# Mutating a minibinder against a deazaflavin-dependent oxidoreductase

Our target was a nitroreductase family deazaflavin-dependent oxidoreductase from Actinomycetota.

Target sequence: MPMPKWWGHVNKRVFNPLTMALGKSPVLIHVGRVSGATYRTPLDAHPVDGGYLFILVYGSGSDWVRNVLAAGGARLRVDGREVELAAPRLLGEAEAFRALSEEVTRPPRLLRITEFLRMDLVTA

Starting binder: EEDRRRRKRELLDEYREAAERIMDEYGARNKDPPEFLLRVYLESDEPFSLDTFAKWLRLFILQRQ

Predicted complex (target, then binder):
């Protein structure tokens, strides 16, 4: 059986499936830009006006981010429901934290997390 | 000098133990923790608390794909 590409080929670890099975984090559902297959990536999704914002700990070069940008969106399972997101765009730290609530802790500077992704809810 | 080096060793061991516990919790017990995160935390002039370290390590584990 071929391995799903959301592991980045080295991603044979069990922790992503366990996290999704436990339902403890939001899950981004995105389409592989090469394979066309559906992948699921657990993450934190921060509510912002009209959508969600994501902290990119591996930056915009990670597979899930590239998939979202290529597809022009993704679906998000959050708070027991599934929503459709569109208009993905990368943000720097200043713009991201202007949109985020004050409760959201900035990444420590030495982690060098400088990229953020924002997407808008698709209205019916 | 010598106190600083001893302090760094103690912090490294403490953070490594926390990272191993988190990796076990997420079903990755036979993997090494991200050494980059450990070095960043230890090279800071003011290392972050274990709770802060654990929070960000979790996110690195989740988004590793």
């Amino acid at each position: 059986m071929p391995m799903p590409k959301w592991w980045g080929h080295v991603n044979k670890r069990v922790f992503n499936p366990l996290t999704m099975a436990l339902g403890k984090s939001p899950v981004l559902i995105h389409v592989g830009r090469v394979s066309g297959a559906t992948y699921r990536t657990p993450l934190d999704a921060h509510p912002v006006d009209g959508g969600y914002l994501f902290i990119l700990v591996y930056g915009s070069g990670s597979d899930w981010v590239r998939n979202v940008l290529a597809a022009g969106g993704a679906r998000l399972r959050v708070d027991g429901r599934e929503v459709e997101l569109a208009a993905p765009r990368l943000l720097g730290e200043a713009e991201a934290f202007r949109a985020l609530s004050e409760e959201v802790t900035r990444p420590p500077r030495l982690l060098r997390i400088t990229e953020f992704l924002r997407m808008d809810l698709v209205t019916a | 000098e010598e106190d600083r080096r001893r302090r760094k060793r103690e912090l490294l061991d403490e953070y490594r133990e926390a990272a191993e516990r988190i990796m076990d919790e997420y079903g990755a017990r036979n993997k090494d923790p991200p050494e980059f995160l450990l070095r960043v935390y230890l090279e800071s002039d003011e290392p972050f608390s274990l709770d802060t370290f654990a929070k960000w390590l979790r996110l690195f584990i989740l988004q590793r794909q």

Every structure and outcome here was predicted by a model, and none has been tested experimentally.

## 1. L62→I

We began in the binder's third helix, where L62 rested against P42 on a target strand, and tried isoleucine. The modelled interface was essentially unchanged, so the starting design remained the current lead. The binder moved, but I62 still met the target's P42. Apparently either hydrophobic shape could cover that proline.

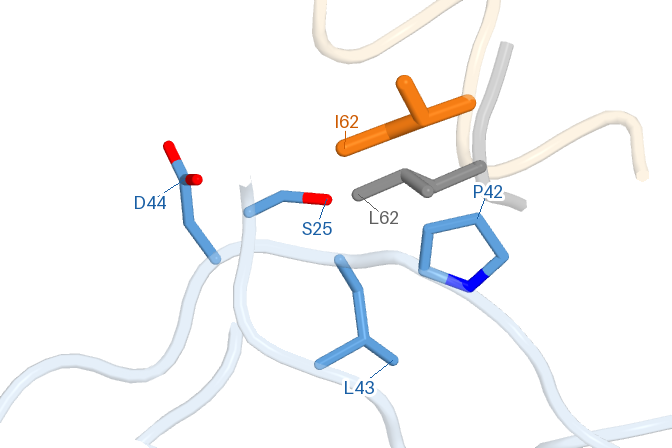
L62→I near target S25, P42, L43 and D44, with the old side chain gray, the new one orange and target residues blue. These views use one predicted model apiece and draw its polar contacts as dashes; a bond that most other predictions lack is treated as absent in the text.

## 2. Y41→L + Q65→N

Binder Y41, in the second helix, had no stable contact, while the terminal Q65 grazed target W7. By the model, this variant was about as likely to bind, and the lead stood. L41 found no partner, and N65 brushed target T41. As the binder resettled, its F48 reached target L110 and its K55 hydrogen-bonded to target T105, with no net benefit.

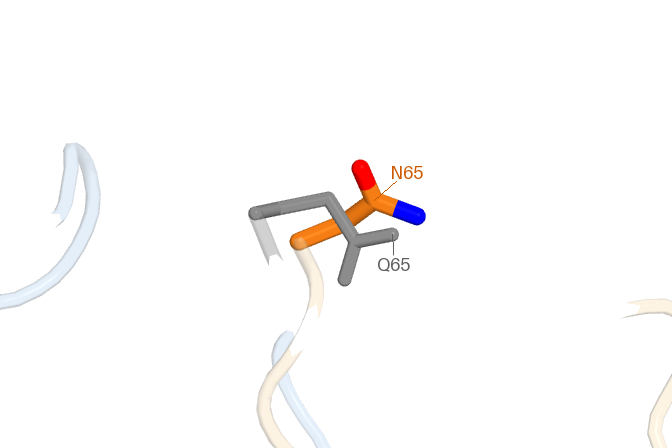
Q65→N, with no target residue close enough to draw.

## 3. A28→P

Alanine 28, in the binder's first connecting loop, lay against target F15. Proline there left the modelled interface about as good as before, and was not adopted. The binder shifted and P28 made no regular contact, which suggested that touching F15 was dispensable.

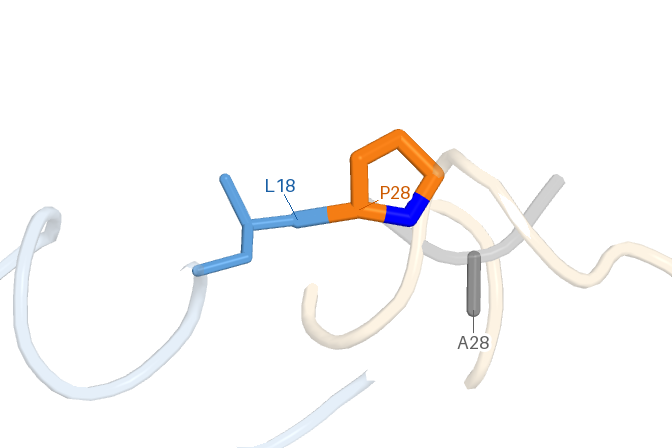
A28→P beside target L18.

## 4. R29→K

Next door, binder R29 had no lasting contact with the target, and lysine preserved its positive charge. The model found this variant far more likely to bind, and it became the current lead. K29 had no partner either. The binder repositioned, and its R58 lost a salt bridge to target D44. The contacts did not explain the gain, though an effect on the loop's shape was possible.

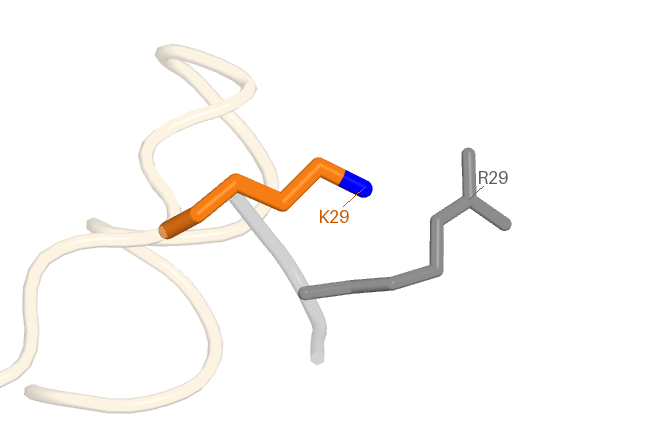
R29→K, with no target residue within drawing range.

## 5. G27→Y

In the same binder loop, G27 made no consistent contact. With tyrosine there, the modelled interface deteriorated sharply, and we kept glycine. The model could no longer place the binder reliably. Glycine allows backbone angles that other residues resist, so the turn may have needed that freedom, or lacked room for a ring.

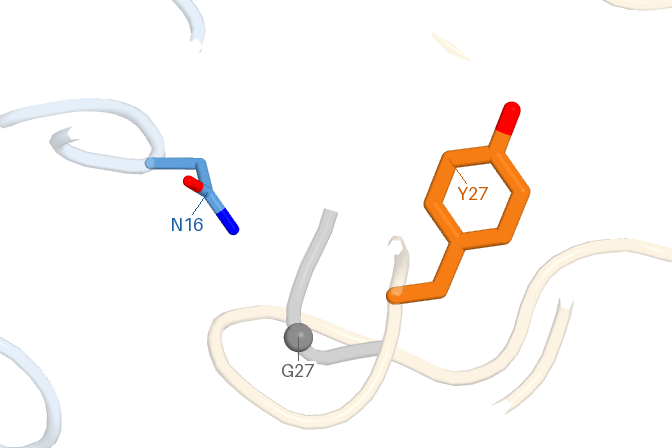
G27→Y overlaid on the earlier design's pose, near target N16.

## 6. V40→A + E43→A

Both mutations shortened side chains on the binder's second helix. V40 sat against the target's helical L110 and L111, and E43 skimmed L110. The pair was much less likely to bind, by the model, and was dropped.

A40 only grazed L110, and A43 had no stable contact. In the shifted complex, binder F36 lost target L111, while binder R58 regained its bridge to target D44. Poorer coverage of the leucines was a plausible cause, but neither mutation was tested alone.

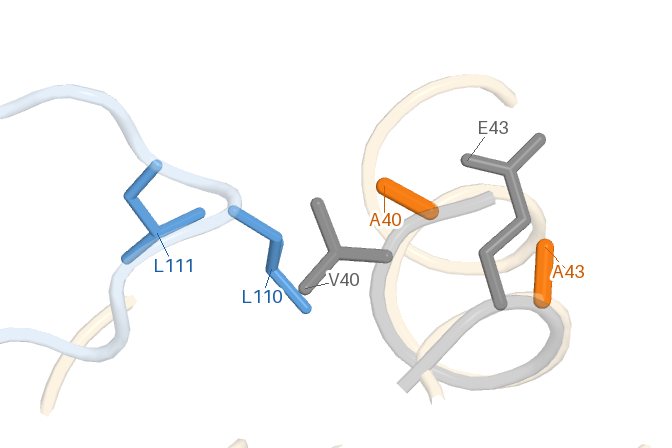
V40→A + E43→A facing target L110 and L111.

## 7. L59→Q

Back on the binder's third helix, L59 touched the target loop residues D44 and V57. Glutamine improved the modelled interface, giving us a new lead with K29 and Q59. The binder adjusted, and Q59 stayed against D44 while giving up V57. A polar amide probably suited the charged aspartate better than leucine had.

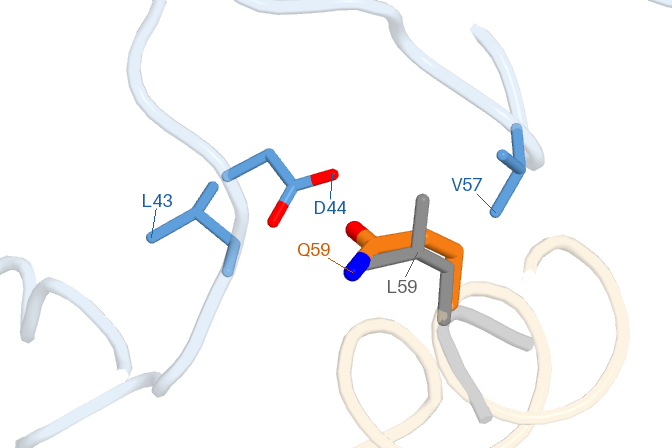
L59→Q among target L43, D44 and V57.

## 8. D32→S

Binder D32, at the start of the second helix, had no regular target partner. Serine made binding far less likely, by the model, so aspartate stayed. The binder moved, and S32 also lacked a partner, leaving no direct explanation. Aspartate often stabilizes the beginning of a helix, and serine may have done that less well here.

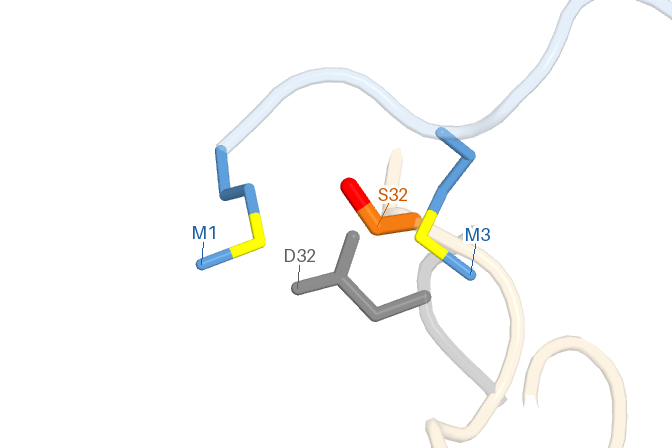
D32→S near target M1 and M3.

## 9. E25→R

This mutation reversed a charge in the binder's first helix, where E25 had no persistent target contact. The modelled interface deteriorated greatly, and the lead was retained. R25 gained no steady partner. The binder shifted, its F60 lost target L111, and its R58 again bridged to target D44. The harm seemed indirect, perhaps arising from how this variant sat on the target.

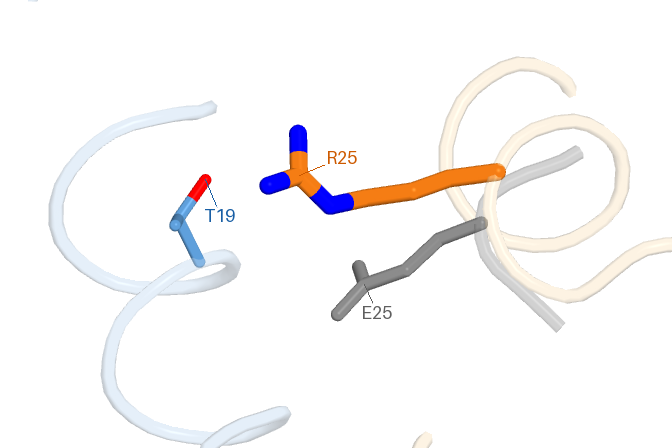
E25→R near target T19.

## 10. F60→Q

F60, on the binder's third helix, nestled among target V57, Y58, L111 and I113, and its backbone hydrogen-bonded to Y58. With glutamine, the model judged binding much less likely, and we kept the ring. No dependable binding arrangement emerged. A flexible polar side chain was presumably a poor filling for this hydrophobic site.

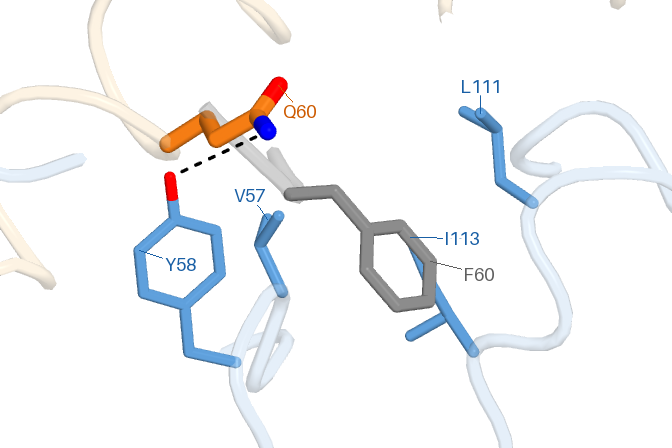
F60→Q with target V57, Y58, L111 and I113.

## 11. F36→W

Here we enlarged binder F36, a second-helix residue that leaned on target L111. The result was a severe deterioration of the modelled interface, and the variant was set aside. W36 kept L111 and reached target M1, but the binder moved and its V40 lost L111. Binder R58 picked up target A21 and the D44 salt bridge. The larger ring may have displaced its neighbors from a better fit.

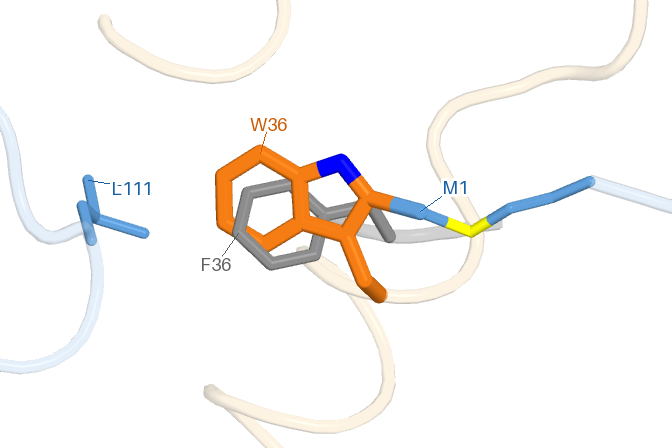
F36→W with target M1 and L111.

## 12. L37→M

The adjacent binder residue, L37, also rested on target L111. By the model, the methionine variant was far less likely to bind, so leucine remained. M37 still touched L111, though the binder shifted and its R58 bridge to target D44 returned. The contacts gave no clear cause; perhaps branched leucine held the packing more firmly than flexible methionine.

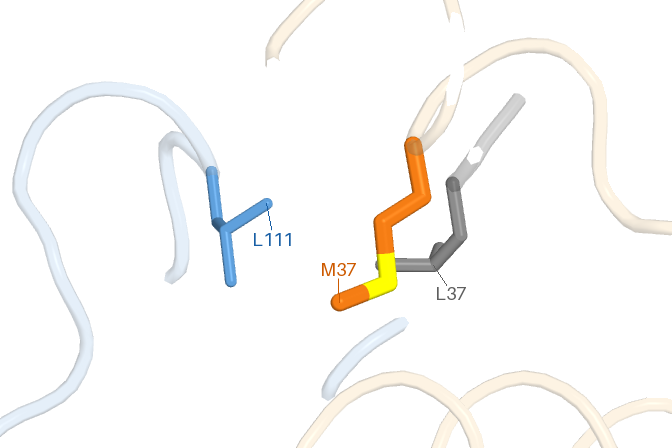
L37→M beside target L111.

## 13. F60→I

We returned to binder F60, whose ring spanned target V57, Y58, L111 and I113, with isoleucine. The modelled interface deteriorated, and the lead held. I60 kept the backbone hydrogen bond to Y58, but its packing shrank to V57. As the binder moved, its V40 also lost target L111. Being hydrophobic was apparently insufficient without the ring's reach.

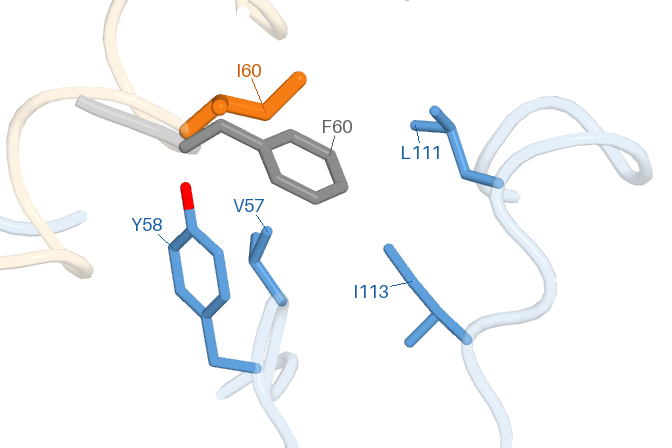
F60→I amid target V57, Y58, L111 and I113.

## 14. Q59→L + F60→L

This variant put leucine at both binder Q59, which touched target D44, and F60, in its hydrophobic site. It was much less likely to bind, by the model, and went no further. L59 met target D44 and V57. L60 kept V57, Y58 and the backbone hydrogen bond, but missed L111 and I113. Both mutations may have contributed, since one undid an earlier gain and the other covered less surface.

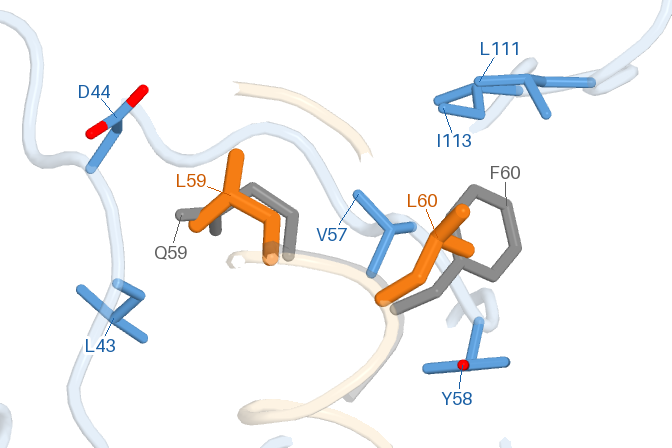
Q59→L + F60→L with target L43, D44, V57, Y58, L111 and I113.

## 15. Q63→R

Near the end of the binder's third helix, Q63 lay among target L43, V57, Y58 and W64, hydrogen-bonding to the backbone of I55 and V57. Arginine caused a steep decline in the modelled interface and was discarded. The model found no trustworthy placement for the binder. Glutamine both donates and accepts hydrogen bonds, and a longer, charged side chain that only donates probably could not match that enclosed site.

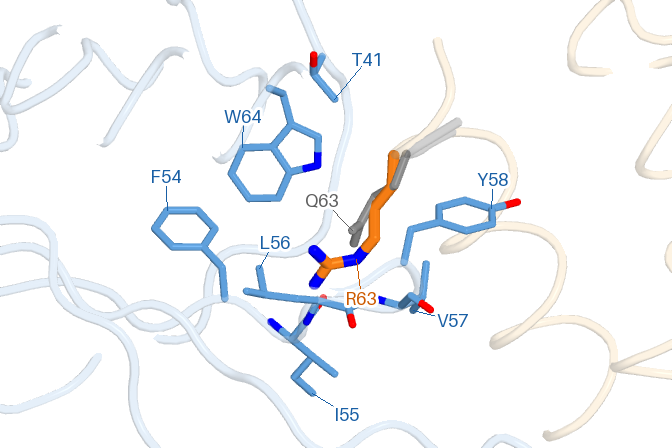
Q63→R overlaid on the earlier design's pose, with target T41, F54, I55, L56, V57, Y58 and W64.

## 16. P33→L

Binder P33, early in the second helix, made glancing contact with target Y58. Leucine left the model's likelihood of binding about level, and the lead stayed in place. L33 touched Y58 just as lightly, so this peripheral position seemed to have little use for a larger side chain.

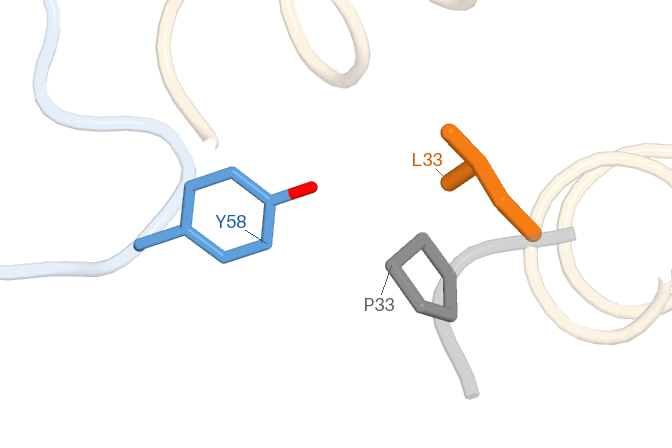
P33→L beside target Y58.

## 17. F60→W

Tryptophan offered a larger ring in place of binder F60, against target V57, Y58, L111 and I113. The modelled interface deteriorated drastically, and phenylalanine stayed. The binder's position became uncertain, possibly because the indole was too bulky. Together with glutamine, isoleucine and leucine, this suggested a site selective for shape as well as hydrophobicity.

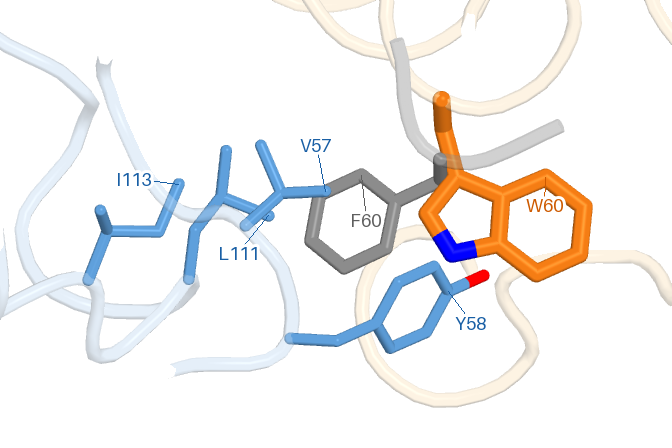
F60→W overlaid on the earlier design's pose, with target V57, Y58, L111 and I113.

## 18. E25→R + F48→I

This variant combined arginine at binder E25, which had no stable partner, with isoleucine at F48, a binder loop residue resting on target P108. By the model, it was more likely to bind, and both mutations entered the lead.

The binder shifted, R25 brushed target M20, and I48 kept P108. Since E25→R alone had done badly on the same lead, I48 evidently changed the result in its presence. We never saw F48→I alone, so whether arginine helped or was merely tolerated remained open, and the contacts offered little explanation.

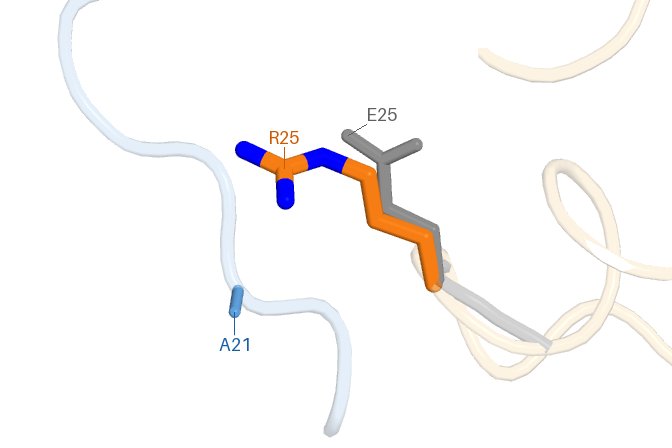
E25→R near target A21.

## What this target wanted

That last variant was the best overall. It carried E25→R + R29→K + F48→I + L59→Q and was far more likely to bind than the starting design, by the model, with a confidently predicted interface.

Final binder: EEDRRRRKRELLDEYREAAERIMDRYGAKNKDPPEFLLRVYLESDEPISLDTFAKWLRQFILQRQ

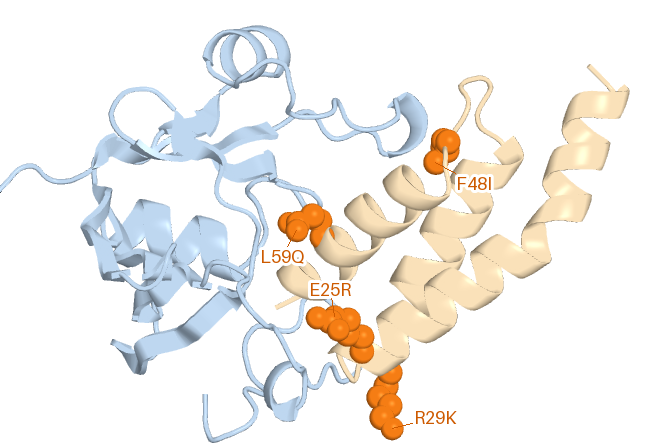
The final complex, with the target pale blue, the binder pale orange and side chains that differ from the start as orange spheres.

The predictions favored a closely fitted hydrophobic center. Binder F60 covered target V57, Y58, L111 and I113, and no replacement matched it. Beside it, binder W56, never mutated, spanned target I55, V57, P107, P108, L111 and I113. Binder F36, L37 and V40 covered the target's helical leucines, while I48 and T52 met its P108. At the edges, binder Y26 touched target L22, binder R64 lay along target Y58, and either leucine or isoleucine at binder position 62 served for target P42.

At the polar sites, the predictions favored glutamine. Binder Q63 hydrogen-bonded to the backbone of target I55 and V57, and in the final complex Q59 bonded to both the side chain and backbone of target D44. The salt bridge from binder R58 to D44 was no sign of quality, since it vanished in a large gain and returned in several large losses.

The predictions argued against replacing binder F60, enlarging F36, putting methionine at 37 or arginine at 63, and trimming V40 and E43 together. They also favored G27, K29 and D32, although none held the target directly, and supported R25 only in the company of I48.